Point variants of a nanobody against an IS116/IS110/IS902 transposase protein

The target was the transposase IS116/IS110/IS902 C-terminal domain-containing protein.

Target sequence: MRVQEKCRLAAPENDYIKESCQKAIDFFNSQIDELNDSIQKIIDGNPELQKRQKIIRTVPGIGIKLSQDFVCLMPELGHLNKKEVASLAGVAPHPKESGKTIGYRRITGGRSNVRRKLFTAAMAAAKSKSALGAFYSKLVESGKKKMVAITALMRKIIVIANARLKEAINLHI

Starting nanobody, numbered sequentially along the chain: QLQLVESGGGLVQAGGSMRLSCAASRNTINYIVGWHRQAPGKQRELVAKIPSRFRFYADSVKGRFTISRDNTKNTVYLQMNSLKVEDTAVYYCAAIAFNAFHPYWGQGTQVTVSS

Computed backbone of the complex, before any changes:
């Protein structure tokens, strides 16, 4: 009887713990929002960062929040060739993967946070009425698995962003 | 303002080696640094650069030239081996801050490779 009553009384403690966890989550989300606003103010106060964000945002699938992420996480964008930018972003095919199946090459290396942001951008671009959305649809219609097509789209997005910034830079360094 | 000063150029026989130095007025950790060259009557071309953890080399110099950076001395180097007459040019150090659109250039240093 005491053990059963402790188990029943633990249900209110479980509700209190859930509420306490939710308050902590809400606090952290508020802190993240304040940091993101501060980052955007820094970008808005710097004409070169503003121009960089504007150019990156022209790529289908990259909205204002993702463009901020790429400005912060990939300062090298615009200065790399196709292979380098794909490698740094974690979307280059790796020929020396431990697996040997040609059709199942894994994407390894690069910055995992950039790769995650590219995945979000590719999901948005795949649903868009852009040339990138058409590119995705053609791959799927040709028999490619959806994840293979999304990975190809991720690579295409970062390559396009790099090329558009390279065009705007007065120096091919 | 970042200032760049090249040194180490001069006359060298074909097959020889030479090292160019580019002294910066401050550290270049937040910059993409590189070397360009301009031969007589030709347009300036990229030779080598350090875009973060990568090293890029033009096909014409790959395997012969090595770019490096010493952050403690604020200096960028271009080691040039197996020099050819075709490598004769004015060599320019260049740097662009991350996220910037306009580079800084040095004054250039002449490299002349005689046969």
């Amino acid at each position: 009887m005491r053990v059963q009553e402790k188990c029943r009384l633990a249900a209110p403690e479980n509700d209190y713990i859930k509420e306490s966890c939710q308050k902590a989550i809400d606090f952290f989300n508020s802190q993240i929002d304040e940091l993101n606003d501060s980052i955007q103010k820094i970008i808005d106060g710097n004409p070169e960062l503003q121009k960089r964000q504007k150019i990156i945002r022209t790529v289908p699938g990259i909205g204002i929040k993702l463009s901020q992420d790429f400005v912060c996480l990939m300062p090298e964008l615009g200065h790399l060739n196709k292979k380098e930018v794909a490698s740094l972003a974690g979307v280059a095919p790796h020929p020396k993967e431990s697996g040997k199946t040609i059709g199942y090459r894994r994407i390894t290396g690069g910055r995992s946070n950039v790769r995650r942001k590219l995945f979000t951008a590719a999901m948005a671009a795949a649903k868009s009425k852009s040339a990138l959305g058409a590119f995705y649809s053609k791959l799927v219609e040709s028999g490619k698995k959806k994840m293979v097509a999304i990975t190809a789209l991720m690579r295409k997005i970062i390559v396009i962003a790099n090329a558009r910034l390279k065009e705007a830079i007065n120096l091919h360094i | 303002q970042l200032q760049l000063v090249e040194s180490g150029g001069g006359l060298v026989q074909a097959g020889g080696s030479m090292r160019l130095s580019c002294a910066a007025s401050r550290n270049t950790i937040n910059y993409i640094v590189g070397w360009h060259r301009q031969a007589p009557g030709k347009q300036r071309e990229l030779v080598a650069k350090i875009p973060s953890r990568f090293r890029f080399y033009a096909d014409s110099v790959k395997g012969r030239f090595t770019i490096s950076r010493d952050n403690t001395k604020n200096t960028v180097y271009l080691q040039m081996n197996s020099l050819k007459v075709e490598d004769t040019a004015v060599y320019y150090c260049a740097a662009i801050a991350f996220n910037a659109f306009h580079p800084y250039w040095g004054q250039g240093t002449q490299v002349t490779v005689s046969s």

None of these binders was made or assayed, and all structures and binding effects were computed.

Glycine in place of Ser52, in the binder's CDR2, was predicted to hurt binding. The serine had hydrogen-bonded to target Glu76 and packed against it, whereas the glycine design could not be placed reliably on the target. Loss of the hydroxyl, a more flexible backbone, or both may have been responsible. The starting design remained the incumbent.

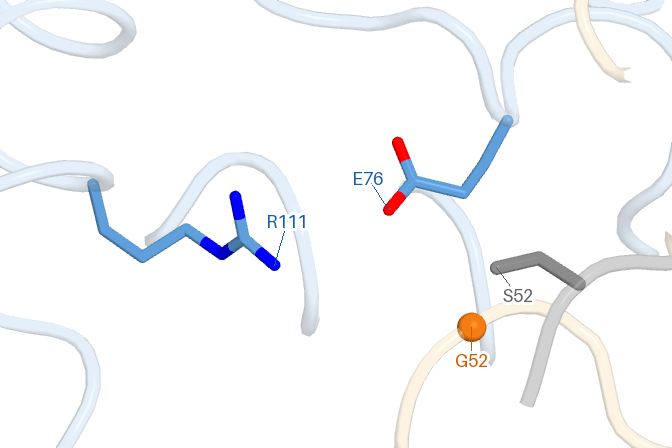
Glycine (orange) in place of binder Ser52 (gray), with target Glu76 and Arg111 (blue). Throughout, dashed lines are the polar contacts of just the one model drawn; the text counts only contacts that most of the models share.

Relative to the incumbent, asparagine in place of Phe56 in CDR2 made the modelled interaction stronger. The phenylalanine had made no consistent contact with the target, while the asparagine formed a hydrogen bond to target Glu84. An amide can donate a hydrogen bond to a carboxylate and a phenyl ring cannot, which probably explained the gain. This design became the incumbent.

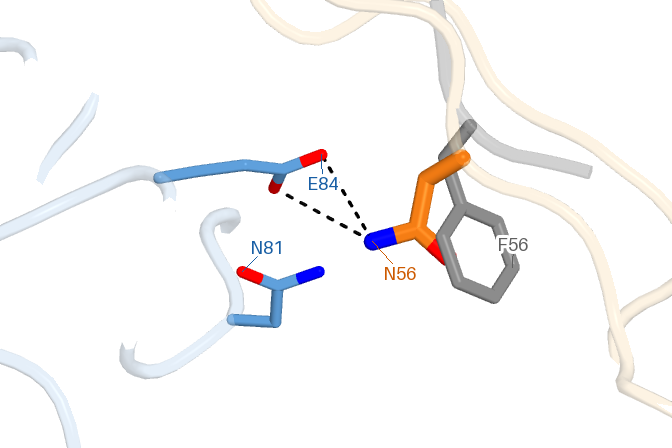
Asparagine in place of binder Phe56, with target Asn81 and Glu84.

In the design with glutamate in place of Phe98 in CDR3, predicted engagement with the target faded sharply. The ring had rested against target Pro75, and without it no dependable binding mode emerged. Besides removing that nonpolar contact, the mutation may have brought a negative charge too near target Glu76. Phe98 was retained.

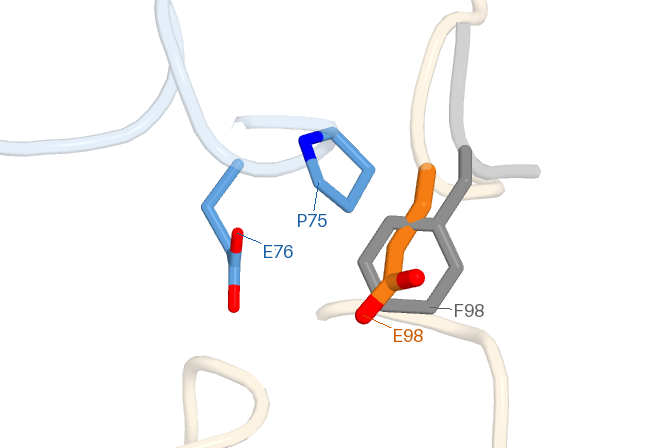
Glutamate in place of binder Phe98, with target Pro75 and Glu76.

With leucine in place of Phe101 in CDR3, the design ranked far below the incumbent in predicted binding. The phenylalanine had lain among target Glu48, Lys51, Arg52, Ile55, Leu165, Ala168 and Ile169, with its backbone hydrogen-bonded to Glu48. The leucine design had no well-defined position on the target and was dropped. Hydrophobicity alone therefore seemed insufficient in this largely helical pocket, which may need the breadth of a flat ring.

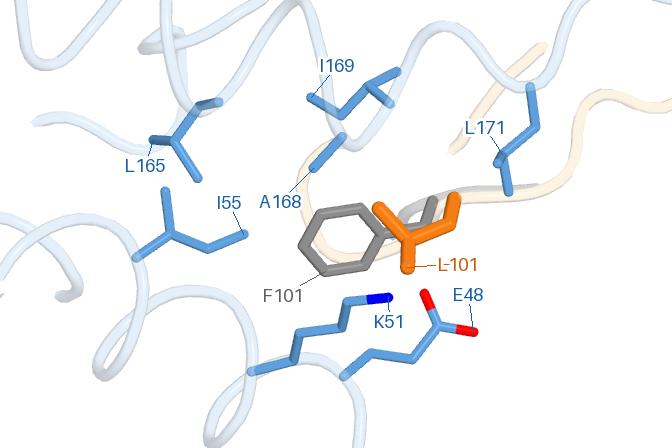
Leucine in place of binder Phe101, with target Glu48, Lys51, Ile55, Leu165, Ala168, Ile169 and Leu171.

Glutamine in place of Phe101 was computed to hurt binding severely. The ring's extensive packing gave way to an uncertain placement of the binder, and the incumbent stood. A polar amide would probably be poorly compensated for leaving water to sit beside target Ile55, Leu165 and Ile169.

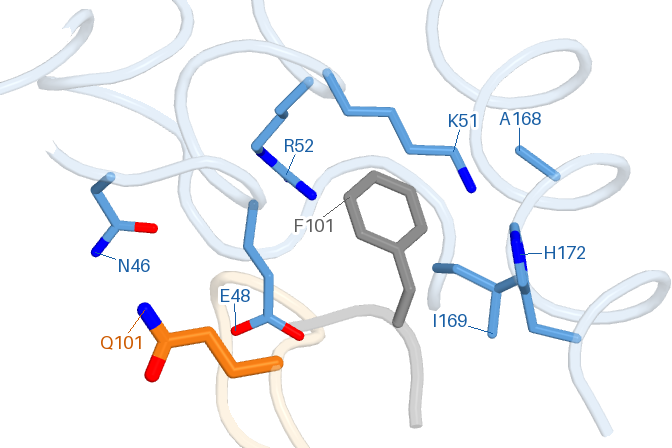
Glutamine in place of binder Phe101, overlaid on the incumbent's pose, with target residues including Glu48, Lys51, Arg52, Ala168 and Ile169.

Compared with the incumbent, isoleucine in place of Ala100 in CDR3 made the predicted interaction much weaker. The alanine had only grazed target Glu48 and Ile169, and the isoleucine design yielded no reliable complex. Such light contacts did not explain so large a loss, although a bulky, branched side chain might have disturbed the loop beside binder Phe101. Alanine was kept.

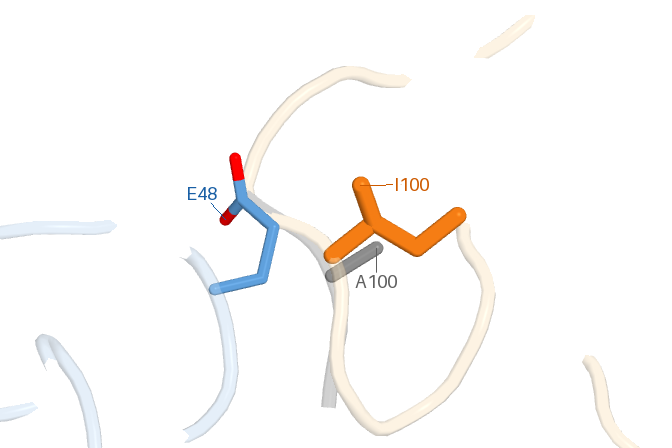
Isoleucine in place of binder Ala100, with target Glu48.

For the design with proline in place of Asn99 in CDR3, modelled engagement fell steeply. The asparagine had packed against target Leu49, while the arrangement of the proline design remained unresolved. Proline restricts the backbone and lacks an amide hydrogen, so it may have distorted the stretch carrying binder Phe98 and Phe101. The mutation was discarded.

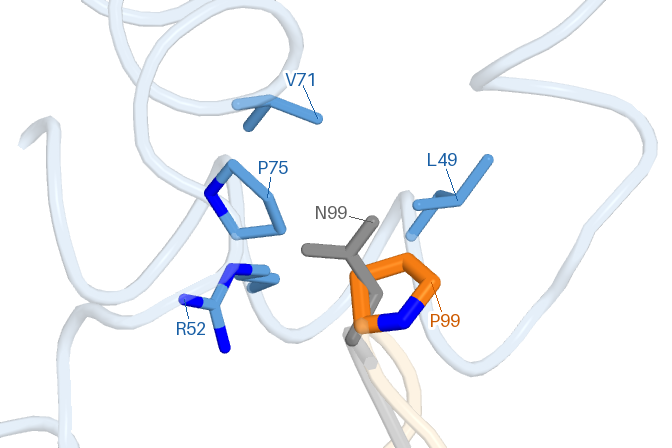
Proline in place of binder Asn99, overlaid on the incumbent's pose, with target Leu49, Arg52, Val71 and Pro75.

With glutamine in place of Phe54 in CDR2, expected binding ranked far below that of the incumbent. The phenylalanine had covered target Leu80, Glu84 and Leu88, and the glutamine design could not be positioned with confidence. The leucines presumably offered a better surface for a nonpolar ring than for an amide. The incumbent was unchanged.

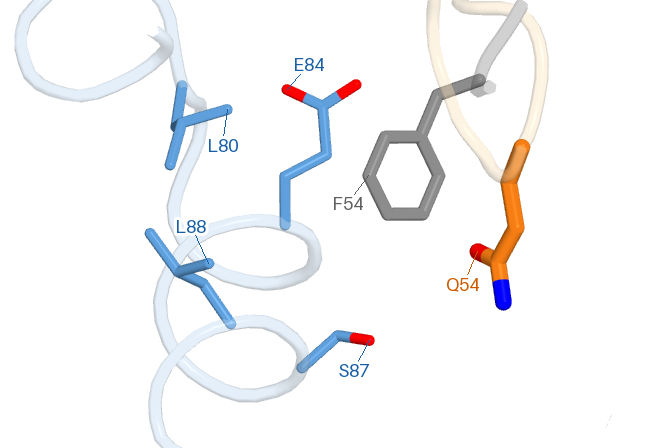
Glutamine in place of binder Phe54, with target Leu80, Glu84, Ser87 and Leu88.

Arginine in place of Phe54 was predicted to hurt binding badly. Although it might have paired with target Glu84, the arginine made no lasting contact with the patch the ring had covered. Binder Pro51 also lost its packing against target His79 and Leu80, and binder Lys49 lost a hydrogen bond to the His79 backbone. A new backbone hydrogen bond from binder Phe98 to His79 apparently did not compensate, and the design was set aside.

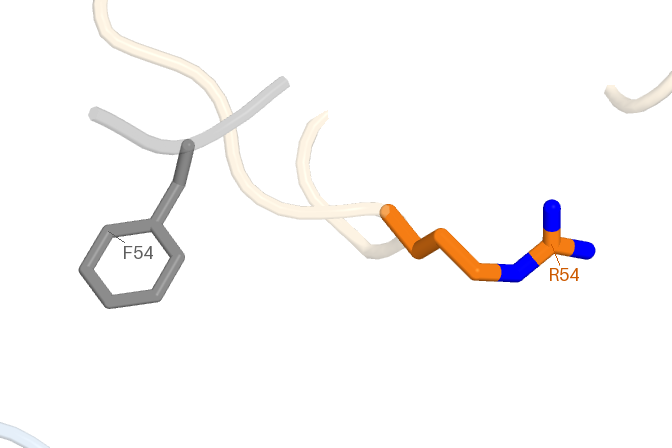
Arginine in place of binder Phe54, with the incumbent overlaid on the new pose.

Relative to the incumbent, histidine in place of Ala97 in CDR3 strengthened the computed interaction. The alanine had had no stable target contact, and the histidine only brushed target His79. Nearby, binder Phe98 gained a backbone hydrogen bond to His79, while binder Phe101 lost its backbone bond to target Glu48. These contacts did not clearly explain the improvement, which may have reflected an adjustment of the loop. The design, carrying Asn56 and His97, became the incumbent.

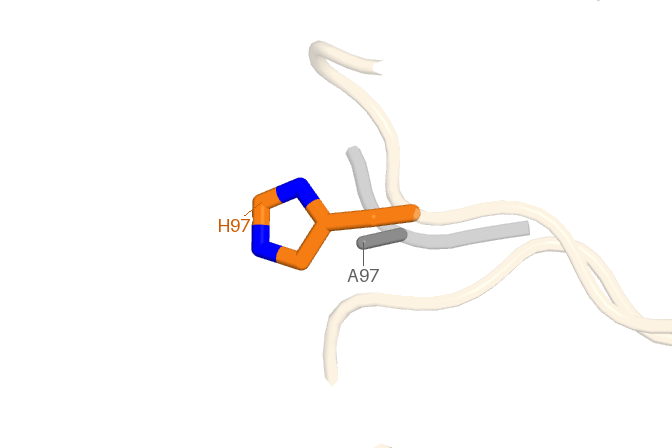
Histidine in place of binder Ala97.

In the design with glutamate in place of Phe101, predicted engagement dropped markedly. The ring had still filled its pocket in the new incumbent, but no trustworthy placement was obtained with glutamate. Target Lys51 and Arg52 offered opposite charges, yet the cost of burying a carboxylate among nonpolar residues and near target Glu48 probably outweighed them. The mutation was not kept.

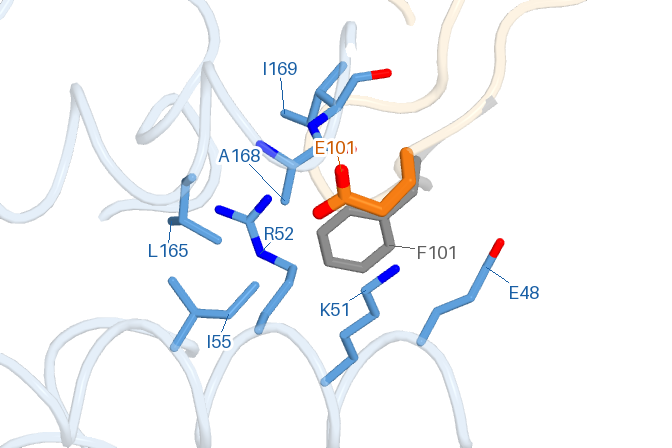
Glutamate in place of binder Phe101, overlaid on the incumbent's pose, with target Glu48, Lys51, Arg52, Ile55, Leu165, Ala168 and Ile169.

With proline in place of Phe101, the design fell far behind the incumbent in modelled binding. Where the phenylalanine had spanned the pocket from target Glu48 to Ile169, proline left the binding mode undetermined. Its small ring probably could not fill that space and may also have bent the loop. Phe101 again stayed.

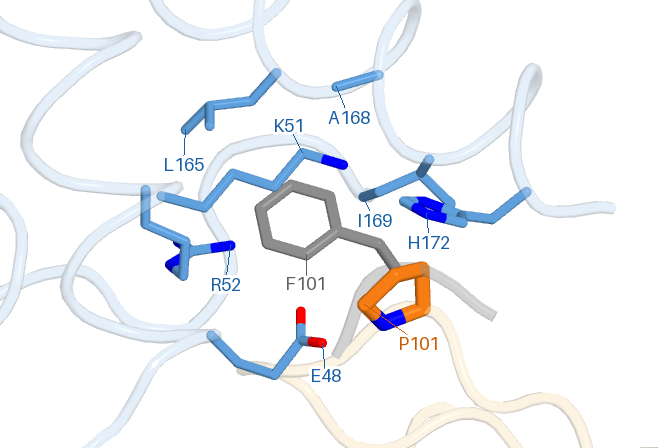
Proline in place of binder Phe101, with target Glu48, Lys51, Arg52, Leu165, Ala168, Ile169 and His172.

Asparagine in place of Phe54 greatly impaired predicted binding. Packing against target Leu80, Glu84 and Leu88 dwindled to a glancing contact with Glu84, and the binder shifted. Its Ser52 no longer packed against target Glu76, and its Asn56 lost the hydrogen bond to Glu84. Binder Phe101 gained a main-chain hydrogen bond with target Asn170, and binder Pro103 met target Leu171, but the losses suggested that the ring had helped seat CDR2. The incumbent was retained.

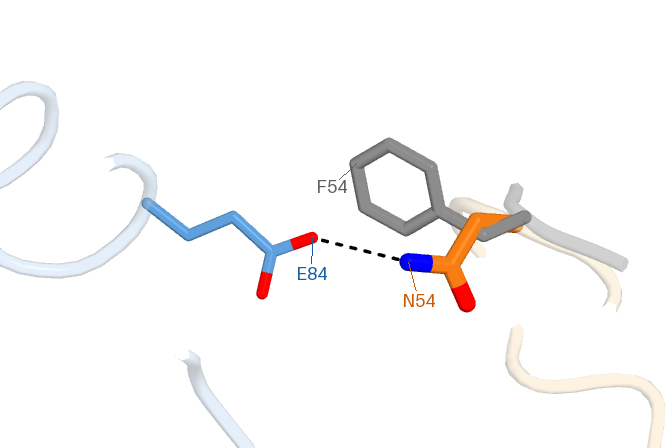
Asparagine in place of binder Phe54, with target Glu84 and the incumbent overlaid on the new pose.

Compared with the incumbent, threonine in place of Ile32 in CDR1 made the predicted interaction stronger. The isoleucine had packed against target His79. Threonine, similarly branched but bearing a hydroxyl, kept that packing and added a hydrogen bond to the same residue, a plausible source of the gain. Other new contacts may have contributed: binder Arg53 packed against target Tyr104, binder Phe98 against His79, and the backbone of binder Phe101 bonded to that of target Asn170. Thr32 was carried forward with Asn56 and His97.

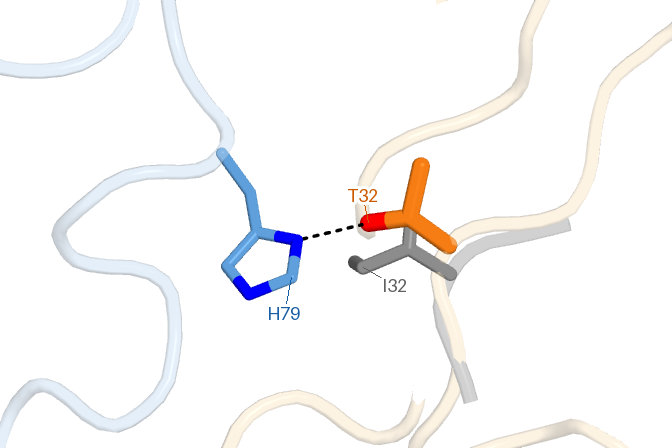
Threonine in place of binder Ile32, with target His79.

For the design with asparagine in place of Phe101, computed engagement weakened greatly. The ring's close packing and the backbone bond to target Asn170 were reduced to marginal contacts with target Glu48, Lys51, Ala168, Ile169 and Asn170. The short, polar side chain no longer reached target Ile55 or Leu165, probably leaving the pocket underfilled. Binder Trp105 gained contact with target Ile173, but binder Arg53 lost its packing against target Tyr104. The design was rejected.

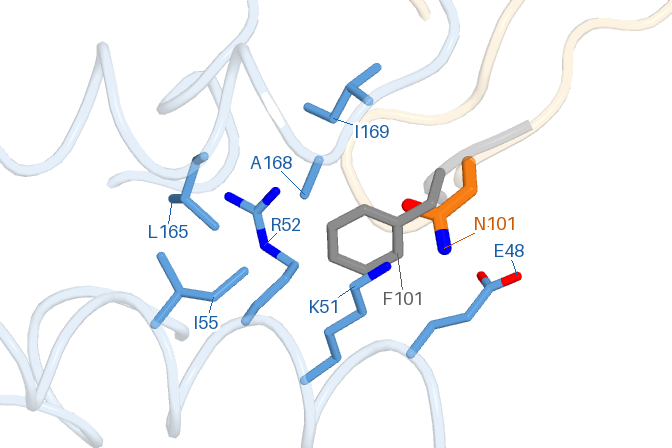
Asparagine in place of binder Phe101, with target Glu48, Lys51, Arg52, Ile55, Leu165, Ala168 and Ile169.

With methionine in place of Phe54, the design ranked far below the incumbent in predicted binding. The phenylalanine had packed against target Leu80 and Glu84, whereas methionine lay against Glu84 and Leu88. Binder Lys49 also came close to target Lys166, a potentially repulsive pairing. As with the polar replacements, loss of the ring's contact with Leu80 may have mattered, and a flexible nonpolar chain appeared to be no substitute. Phe54 was kept.

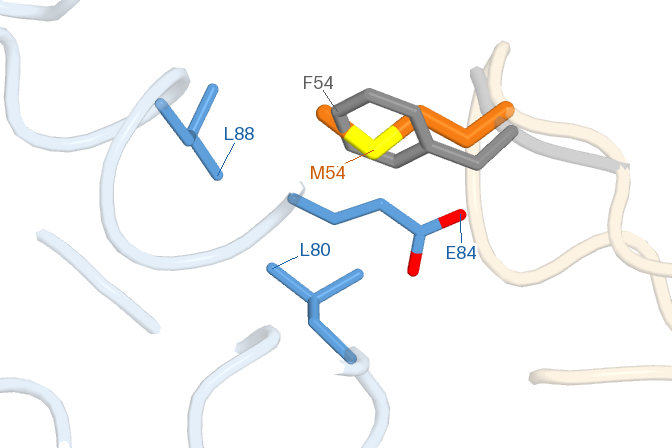
Methionine in place of binder Phe54, with target Leu80, Glu84 and Leu88.

The best design of the series carried threonine in place of Ile32, asparagine in place of Phe56 and histidine in place of Ala97. It ranked far above the starting design in predicted binding, and its interface was modelled with confidence.

Final sequence: QLQLVESGGGLVQAGGSMRLSCAASRNTINYTVGWHRQAPGKQRELVAKIPSRFRNYADSVKGRFTISRDNTKNTVYLQMNSLKVEDTAVYYCAAIHFNAFHPYWGQGTQVTVSS

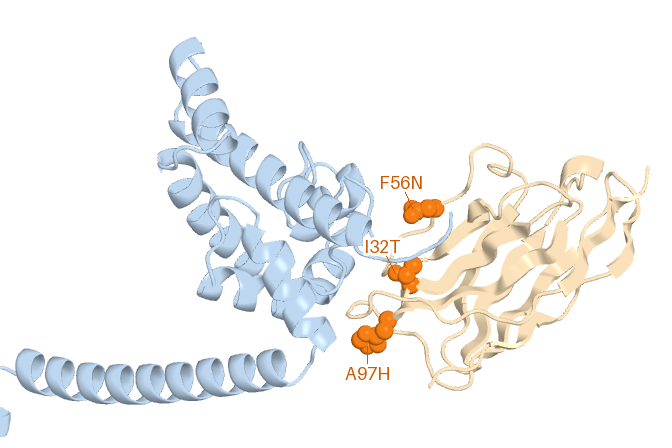
The final complex, with the target in pale blue, the binder in pale orange and the side chains that differ from the start as orange spheres.

Overall, the predictions favored an interface carried by aromatic rings: binder Phe101 in the pocket lined by target Ile55, Leu165, Ala168 and Ile169, binder Phe54 against target Leu80 and Glu84, and binder Phe98 against target Pro75, Glu76 and His79. Around these, they favored small polar side chains on the binder, with Thr32 hydrogen-bonded to target His79, Asn56 hydrogen-bonded to target Glu84, and Ser52 beside target Glu76. Histidine was preferred to alanine at binder position 97, for reasons that remained unclear.

The predictions argued against polar or charged replacements for the rings, even where the target offered an opposite charge nearby. The nonaromatic hydrophobic residues tried, leucine at binder position 101 and methionine at 54, also fared poorly. Other binder mutations to avoid were those likely to alter loop shape or flexibility: glycine at 52, proline at 99 or 101, and the bulkier isoleucine at 100.